Molecular recognition at a loop tryptophan of DinB

A tryptophan in a loop, just after a lysine and an asparagine, marks this site on the damage-inducible protein DinB from Bacteroidota. Nearby lie histidines, methionines, phenylalanines and a tyrosine-bearing loop. The binder is a helical miniprotein of 64 residues. All structures and outcomes here are computed, with each predicted complex judged at its interface, and none is measured.

Target: MIKKALLGEFLHEAENTRKILKAIPDSALDWKPSEKNWTTGQLASHIAEVYNWYEPTFNQDTFDMGAYKYDKGDISKTENILAKFEENVANAQKALENSDENTYFNEWKMEMNGNILFPPSPKIQVIRGFLYNHLYHHRGELVVYLRSTGNKVPGLYGPTADDKI

Starting binder: SKKQQLLMFFVAEQGADSDELEELIEILDENEGNPEAAKAAILDFAERNGFDTEEVEEVVEEYL

Here is the predicted structure of the unmutated complex.
Amino acid sequence: MIKKALLGEFLHEAENTRKILKAIPDSALDWKPSEKNWTTGQLASHIAEVYNWYEPTFNQDTFDMGAYKYDKGDISKTENILAKFEENVANAQKALENSDENTYFNEWKMEMNGNILFPPSPKIQVIRGFLYNHLYHHRGELVVYLRSTGNKVPGLYGPTADDKI
Amino acid sequence: SKKQQLLMFFVAEQGADSDELEELIEILDENEGNPEAAKAAILDFAERNGFDTEEVEEVVEEYL
Repeated sequence: MIKKALLGEFLHEAENTRKILKAIPDSALDWKPSEKNWTTGQLASHIAEVYNWYEPTFNQDTFDMGAYKYDKGDISKTENILAKFEENVANAQKALENSDENTYFNEWKMEMNGNILFPPSPKIQVIRGFLYNHLYHHRGELVVYLRSTGNKVPGLYGPTADDKI
Repeated sequence: SKKQQLLMFFVAEQGADSDELEELIEILDENEGNPEAAKAAILDFAERNGFDTEEVEEVVEEYL
């Protein structure tokens, strides 16, 4: 079943993301590659925030951005980012578990005040790209941030890859 | 459309919320037909709100 596979991937990959977030020392949170880039804390906070998009993606056909608020909290400490992550992951897990997989091929869109931000697309493609692949993209960026600040990165997909980069 | 693509980029890649998106919509509407003014205003908007301006620069050059 598609839902069972998505839930299994969600649980496994959320644990991988947790490992990376836990590896961030507070001293790395203000670092950024350039003045034009996010800091480590901003990137980590964004990763945690994507989990808030699970409920409107899985359980709605239209994500109305008119009421969307992004509360980063205090991103000066990793423990605060982790707390947001755990809250958002728990809510995302419930959203996935409560979802109806018979709707996964329905059309989904995102809009705000008469503007279409994400055109009607099969919900399953949105789940794959906007949620899952999106998280993995940003997590990959965070690995580079950790290495750039001289920090050890947990092995996610192979024990030797992180030791050589 | 170009407007859709820019708005989606700010949501998905930059984490913009409803207040920030509303300002961006106003910038795009006010500078319709003036790509150089739109680019300058969007870059200023991105810097003021703490977005990743390296990515923003690439996107505005591609879509405007």

Changes always refer to the binder, and named residues are the target's unless marked as the binder's. Each design is built on the running best and compared with it, beginning with the starting binder.

1. V11Y with D17I weakens the modelled interaction. Binder Val11 rests against Met65 and Met110, and binder Asp17 against Tyr68 and Lys69. The variant cannot be placed reliably, so its contacts offer no explanation.

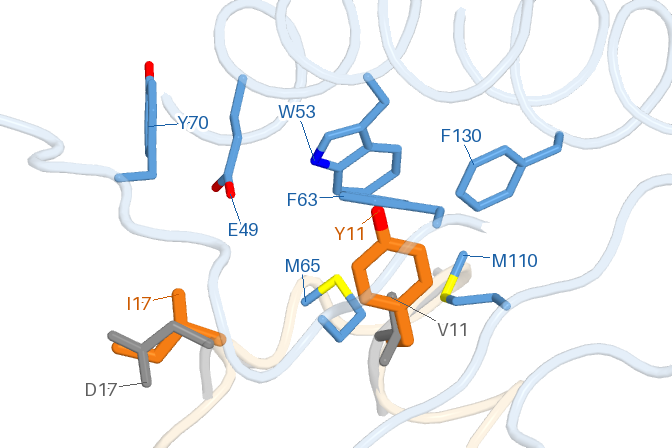
V11Y and D17I near Met65, Tyr70 and Met110, with old side chains gray, new ones orange and target residues blue. Each close-up shows one of several predicted models, with close polar atoms joined by dashes; only those that persist from model to model count as bonds in the text.

2. With I25A and D52H, the modelled interaction gets weaker. Binder Ile25 lies against Asn115, while binder Asp52 hydrogen-bonds to Asn37 and touches Trp38. Losing hydrophobic bulk or a carboxylate could matter, but the new binding mode is uncertain.

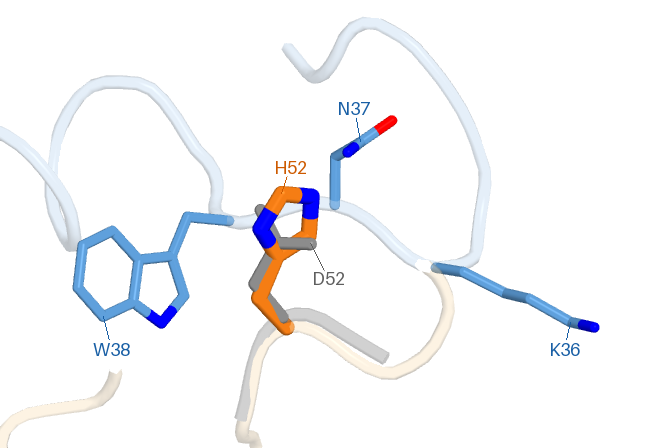
D52H beside Lys36, Asn37 and Trp38.

3. A16W and S18Y together give a weaker modelled interaction. Binder Ala16 only grazes the target, whereas binder Ser18 sits against Gly66 and hydrogen-bonds to the Tyr68 backbone. Large rings may crowd this close approach, though no dependable complex emerges to show it.

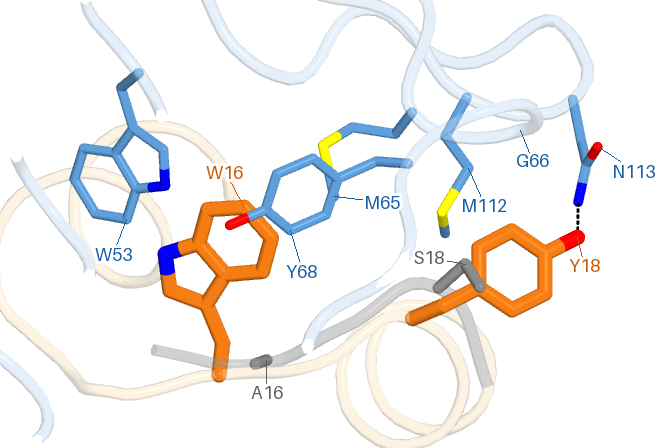
S18Y and A16W near Met65, Gly66 and Tyr68.

4. S18N leaves the modelled interaction about the same, and is not kept. The new amide hydrogen-bonds to the backbones of Met65, Gly66 and Tyr68, but binder Asp17 loses touch with Tyr68 and Lys69, among other shifts. Gains and losses appear to cancel.

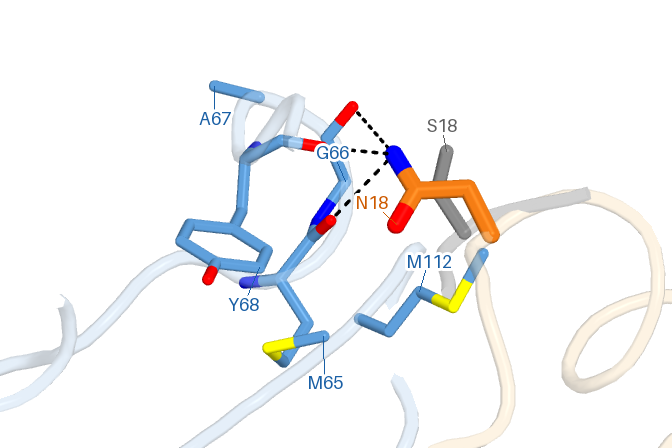
S18N beside Met65, Gly66 and Tyr68.

5. Q4R and G50E strengthen the modelled interaction, and become part of the running best. Binder Glu50 keeps the glycine's backbone hydrogen bond to Trp38 and adds a bond to Gln42. Binder Arg4 makes no lasting contact, but binder Gln5 takes over the hold on Ile116 as the first helix rearranges its contacts. Either change could be responsible.

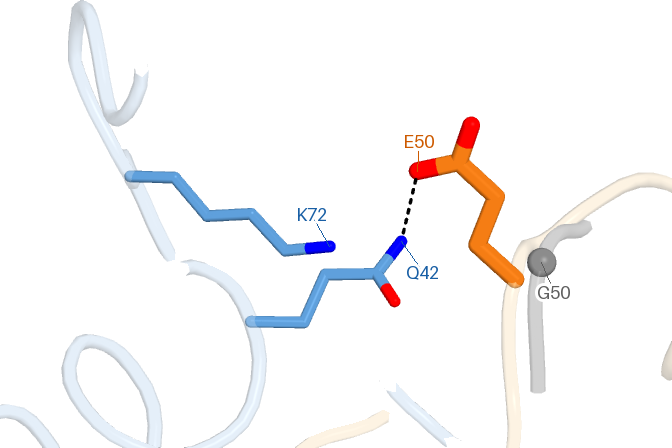
G50E near Gln42 and Lys72.

6. Under D17R and I25M, the modelled interaction gets much weaker. Binder Ile25 hardly reaches Met112, while binder Asp17 lies against Tyr68 and Lys69. An arginine beside that lysine could be repelled, but the variant's placement is too doubtful to confirm this.

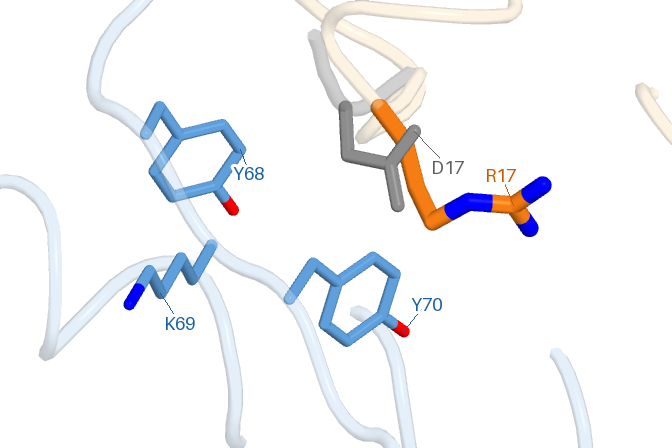
D17R near Tyr68, Lys69 and Tyr70.

7. E13P with E50A weakens the modelled interaction greatly, leaving no trustworthy complex. Binder Glu13 lies against Phe130 and His134, and proline, lacking a backbone NH, may distort its helix. Alanine at position 50 also cannot supply the side-chain bond to Gln42.

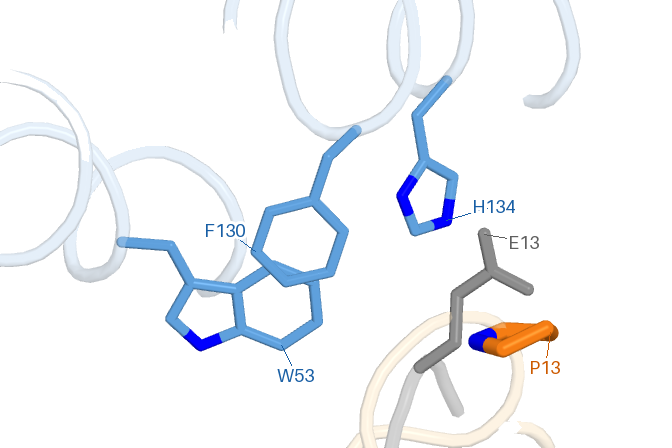
E13P, overlaid on the earlier design's pose, near Trp53, Phe130 and His134.

8. A12V and T53L yield a stronger modelled interaction, and both are carried forward. Where alanine only brushes the surface, binder Val12 nestles against Met65, Met110 and Phe130. Binder Leu53 gives up the threonine's side-chain bond to the Lys36 backbone, but keeps the main-chain bond and leans on that lysine. Better nonpolar packing is a plausible cause, though neither change is tested alone.

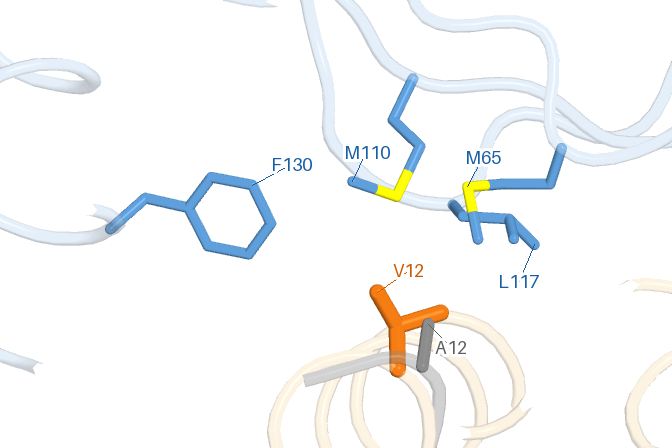
A12V among Met65, Met110, Leu117 and Phe130.

9. The pair Q5N and A16E makes the modelled interaction far weaker. The shorter asparagine may miss the Ile116 backbone that binder Gln5 bonds to, and position 16 acquires a charge where alanine skims Met65 and Tyr68. Without a reliable pose, the cause stays open.

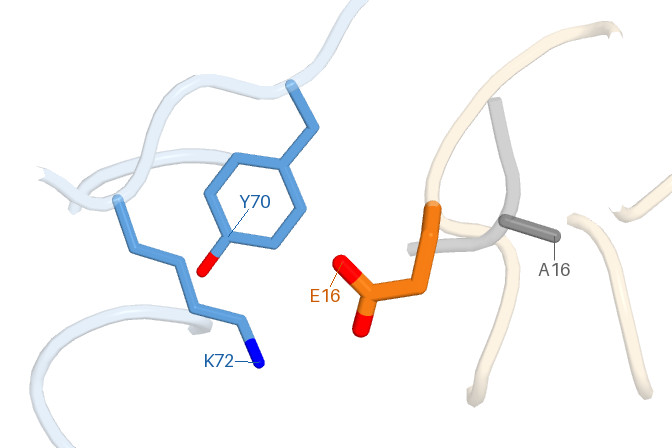
A16E near Tyr70 and Lys72.

10. Q14L alone weakens the modelled interaction. Binder Gln14 lies against Trp38, whereas the branched leucine scarcely reaches it or His46. Binder Gln5 also loses Ile116 and binder Phe9 loses Met110, while binder Arg4 gains contacts. Reach and shape seem to matter more here than hydrophobicity.

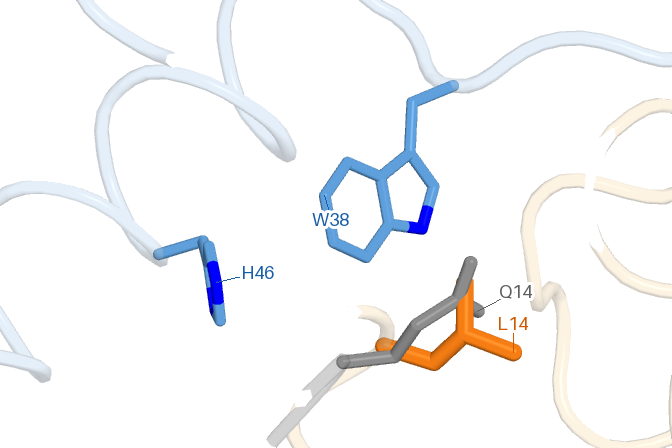
Q14L beside Trp38 and His46.

11. With G15W and E22V, the modelled interaction becomes weaker. Binder Trp15 makes broad new contact, including Trp38, His46, Tyr70 and His134, while binder Val22 largely loses the glutamate's contact with Met112. Binder Gln5 and Phe9 again lose their partners, so the added bulk may come at the expense of the first helix's fit.

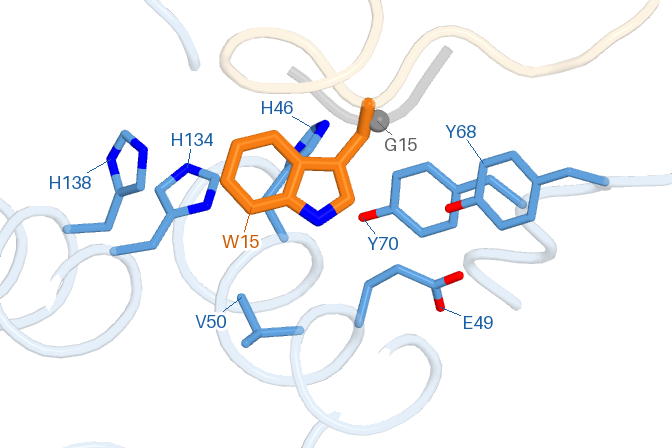
G15W among His46, Tyr70, His134 and His138.

12. S18G and E57N also produce a weaker modelled interaction. Glycine keeps the main-chain bond to Tyr68 but loses the serine's contact with Gly66 and its side-chain bonds to Lys69 and the Tyr68 backbone. The neutral asparagine forfeits a salt bridge with Lys36.

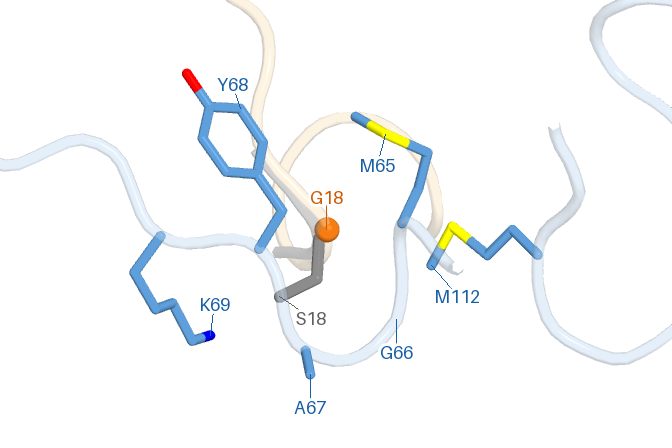
S18G near Gly66, Tyr68 and Lys69.

13. S18G by itself weakens the modelled interaction, so the previous loss need not involve E57N. The same serine contacts vanish, and binder Glu22 again leaves Met112. Since asparagine is tolerated in design 4, this position appears to need a small side chain able to hydrogen-bond.

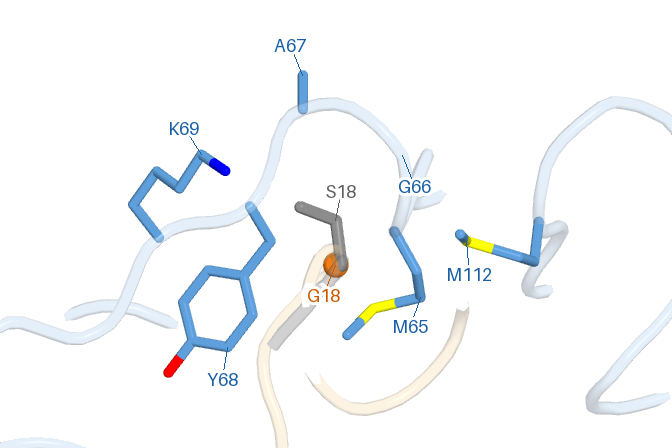
S18G near Gly66, Tyr68, Lys69 and Met112.

14. D52E strengthens the modelled interaction and joins the running best. The glutamate keeps the bond to the Trp38 backbone and lies against both Trp38 and Asn37, although the aspartate's bond to Asn37 is not seen here. Binder Glu54 gains contact with Lys36. The extra methylene probably lets the same charge fit the loop more closely.

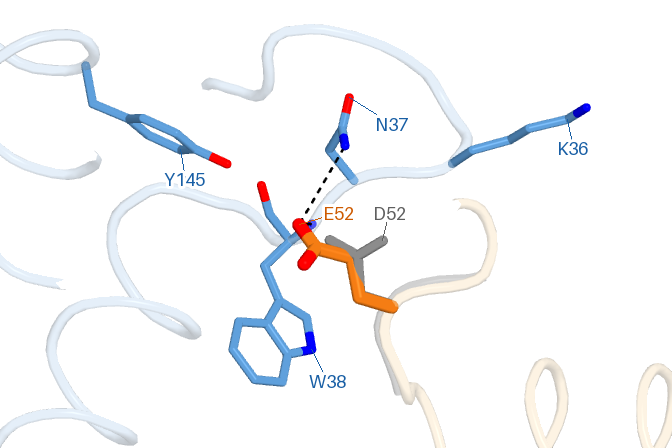
D52E beside Lys36, Asn37 and Trp38.

15. E50D and E52D shorten both acids, and the modelled interaction gets weaker. Binder Asp50 no longer bonds to Gln42, and binder Asp52 returns to its earlier contacts, with binder Glu54 no longer leaning on Lys36. Reversing design 14 could alone explain the loss.

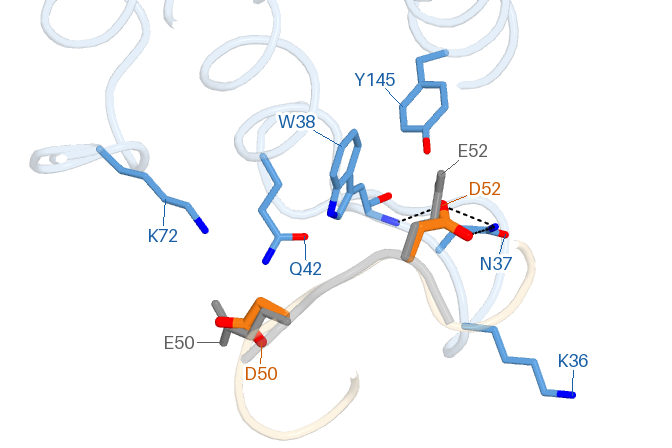
E52D and E50D near Asn37, Trp38, Gln42 and Lys72.

16. E13Q with E54A gives a stronger modelled interaction and a new running best. Binder Gln13 still lies against Phe130 and His134, keeping a backbone bond to His46 but not to His134. Binder Ala54 holds Lys36 as before and drops a bond to Asn37. The contacts do not explain the gain, though shedding charge may lower the cost of burial.

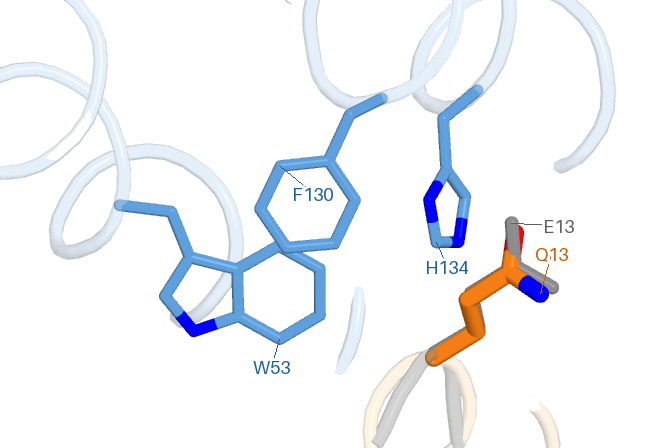
E13Q near Trp53, Phe130 and His134.

17. When Q14L is paired with E55V, the modelled interaction weakens sharply. Leucine again falls short of Trp38, and binder Gln5 and Phe9 lose packing contacts. Position 55 has no steady target contact before or after, so the contacts do not explain why this loss exceeds that of design 10.

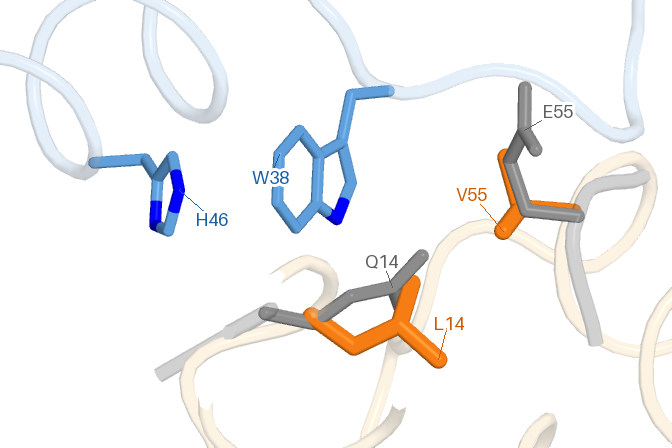
The design with Q14L and E55V, shown at Trp38 and His46.

18. Q14L with S18G leaves the modelled interaction much weaker. The Trp38 contact fades, the serine's side-chain bonds disappear and the binder shifts on the target. Each change is unfavorable alone, and together they probably loosen neighboring points of attachment.

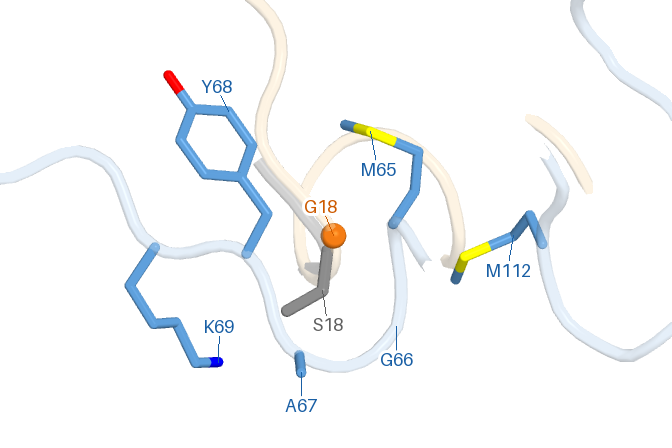
S18G near Gly66, Tyr68 and Lys69.

19. E22M and E52Y bring a far weaker modelled interaction. Binder Met22 keeps Met112 and adds Asn113. Binder Tyr52 still bonds to Asn37 and touches Trp38, but loses the bond to the Trp38 backbone. That bond and the lost negative charges are possible causes, which this design cannot separate.

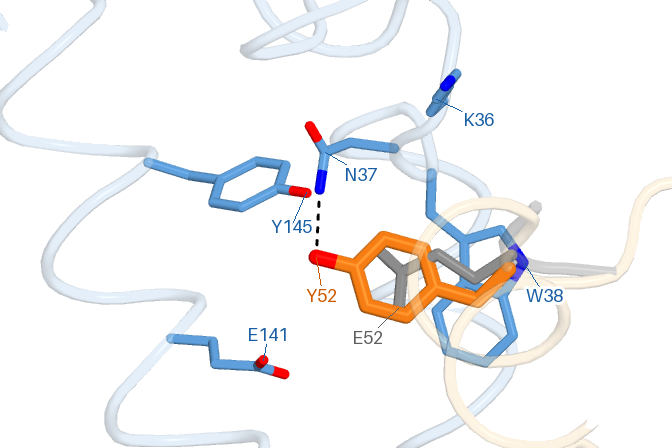
E52Y near Lys36, Asn37, Trp38 and Glu141.

The overall best is design 16, which carries Q4R, A12V, E13Q, G50E, D52E, T53L and E54A. Its interface is predicted with confidence, and its modelled interaction is far stronger than that of the start.

Final binder: SKKRQLLMFFVVQQGADSDELEELIEILDENEGNPEAAKAAILDFAERNEFELAEVEEVVEEYL

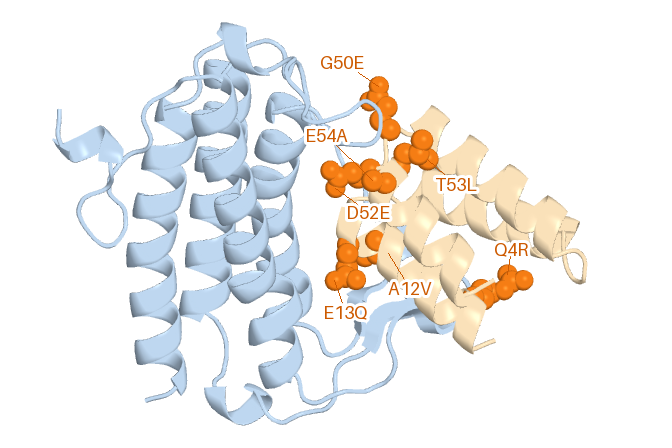
The final complex, with the target pale blue, the binder pale orange and side chains that differ from the start as orange spheres.

At the Trp38 loop, the predictions favor long acidic side chains. Binder Glu52 bonds to Asn37 and the Trp38 backbone, binder Glu50 holds Trp38 through its main chain and pairs with Lys72, and binder Glu57 pairs with Lys36. Binder Leu53 and Ala54 grip Lys36 through their backbones and nonpolar side chains.

Along the first helix, the predictions favor nonpolar binder Phe9 and Val12 against the patch formed by Met110 and Phe130. They also favor binder glutamines at position 5 for the Ile116 backbone, 13 for Phe130 and His134, and 14 for Trp38. Near Tyr68 and Lys69, they favor a small hydrogen-bonding residue at 18, flanked by the binder's aspartates, with binder Leu21 and Glu22 covering Met112.

The clearest things to avoid are leucine at 14, glycine at 18 and shortening the acid at 52. Aromatic replacements at 11, 15, 16, 18 or 52, proline at 13 and loss of the acid at 17 also accompany weaker predicted binding, although each appears only alongside another change.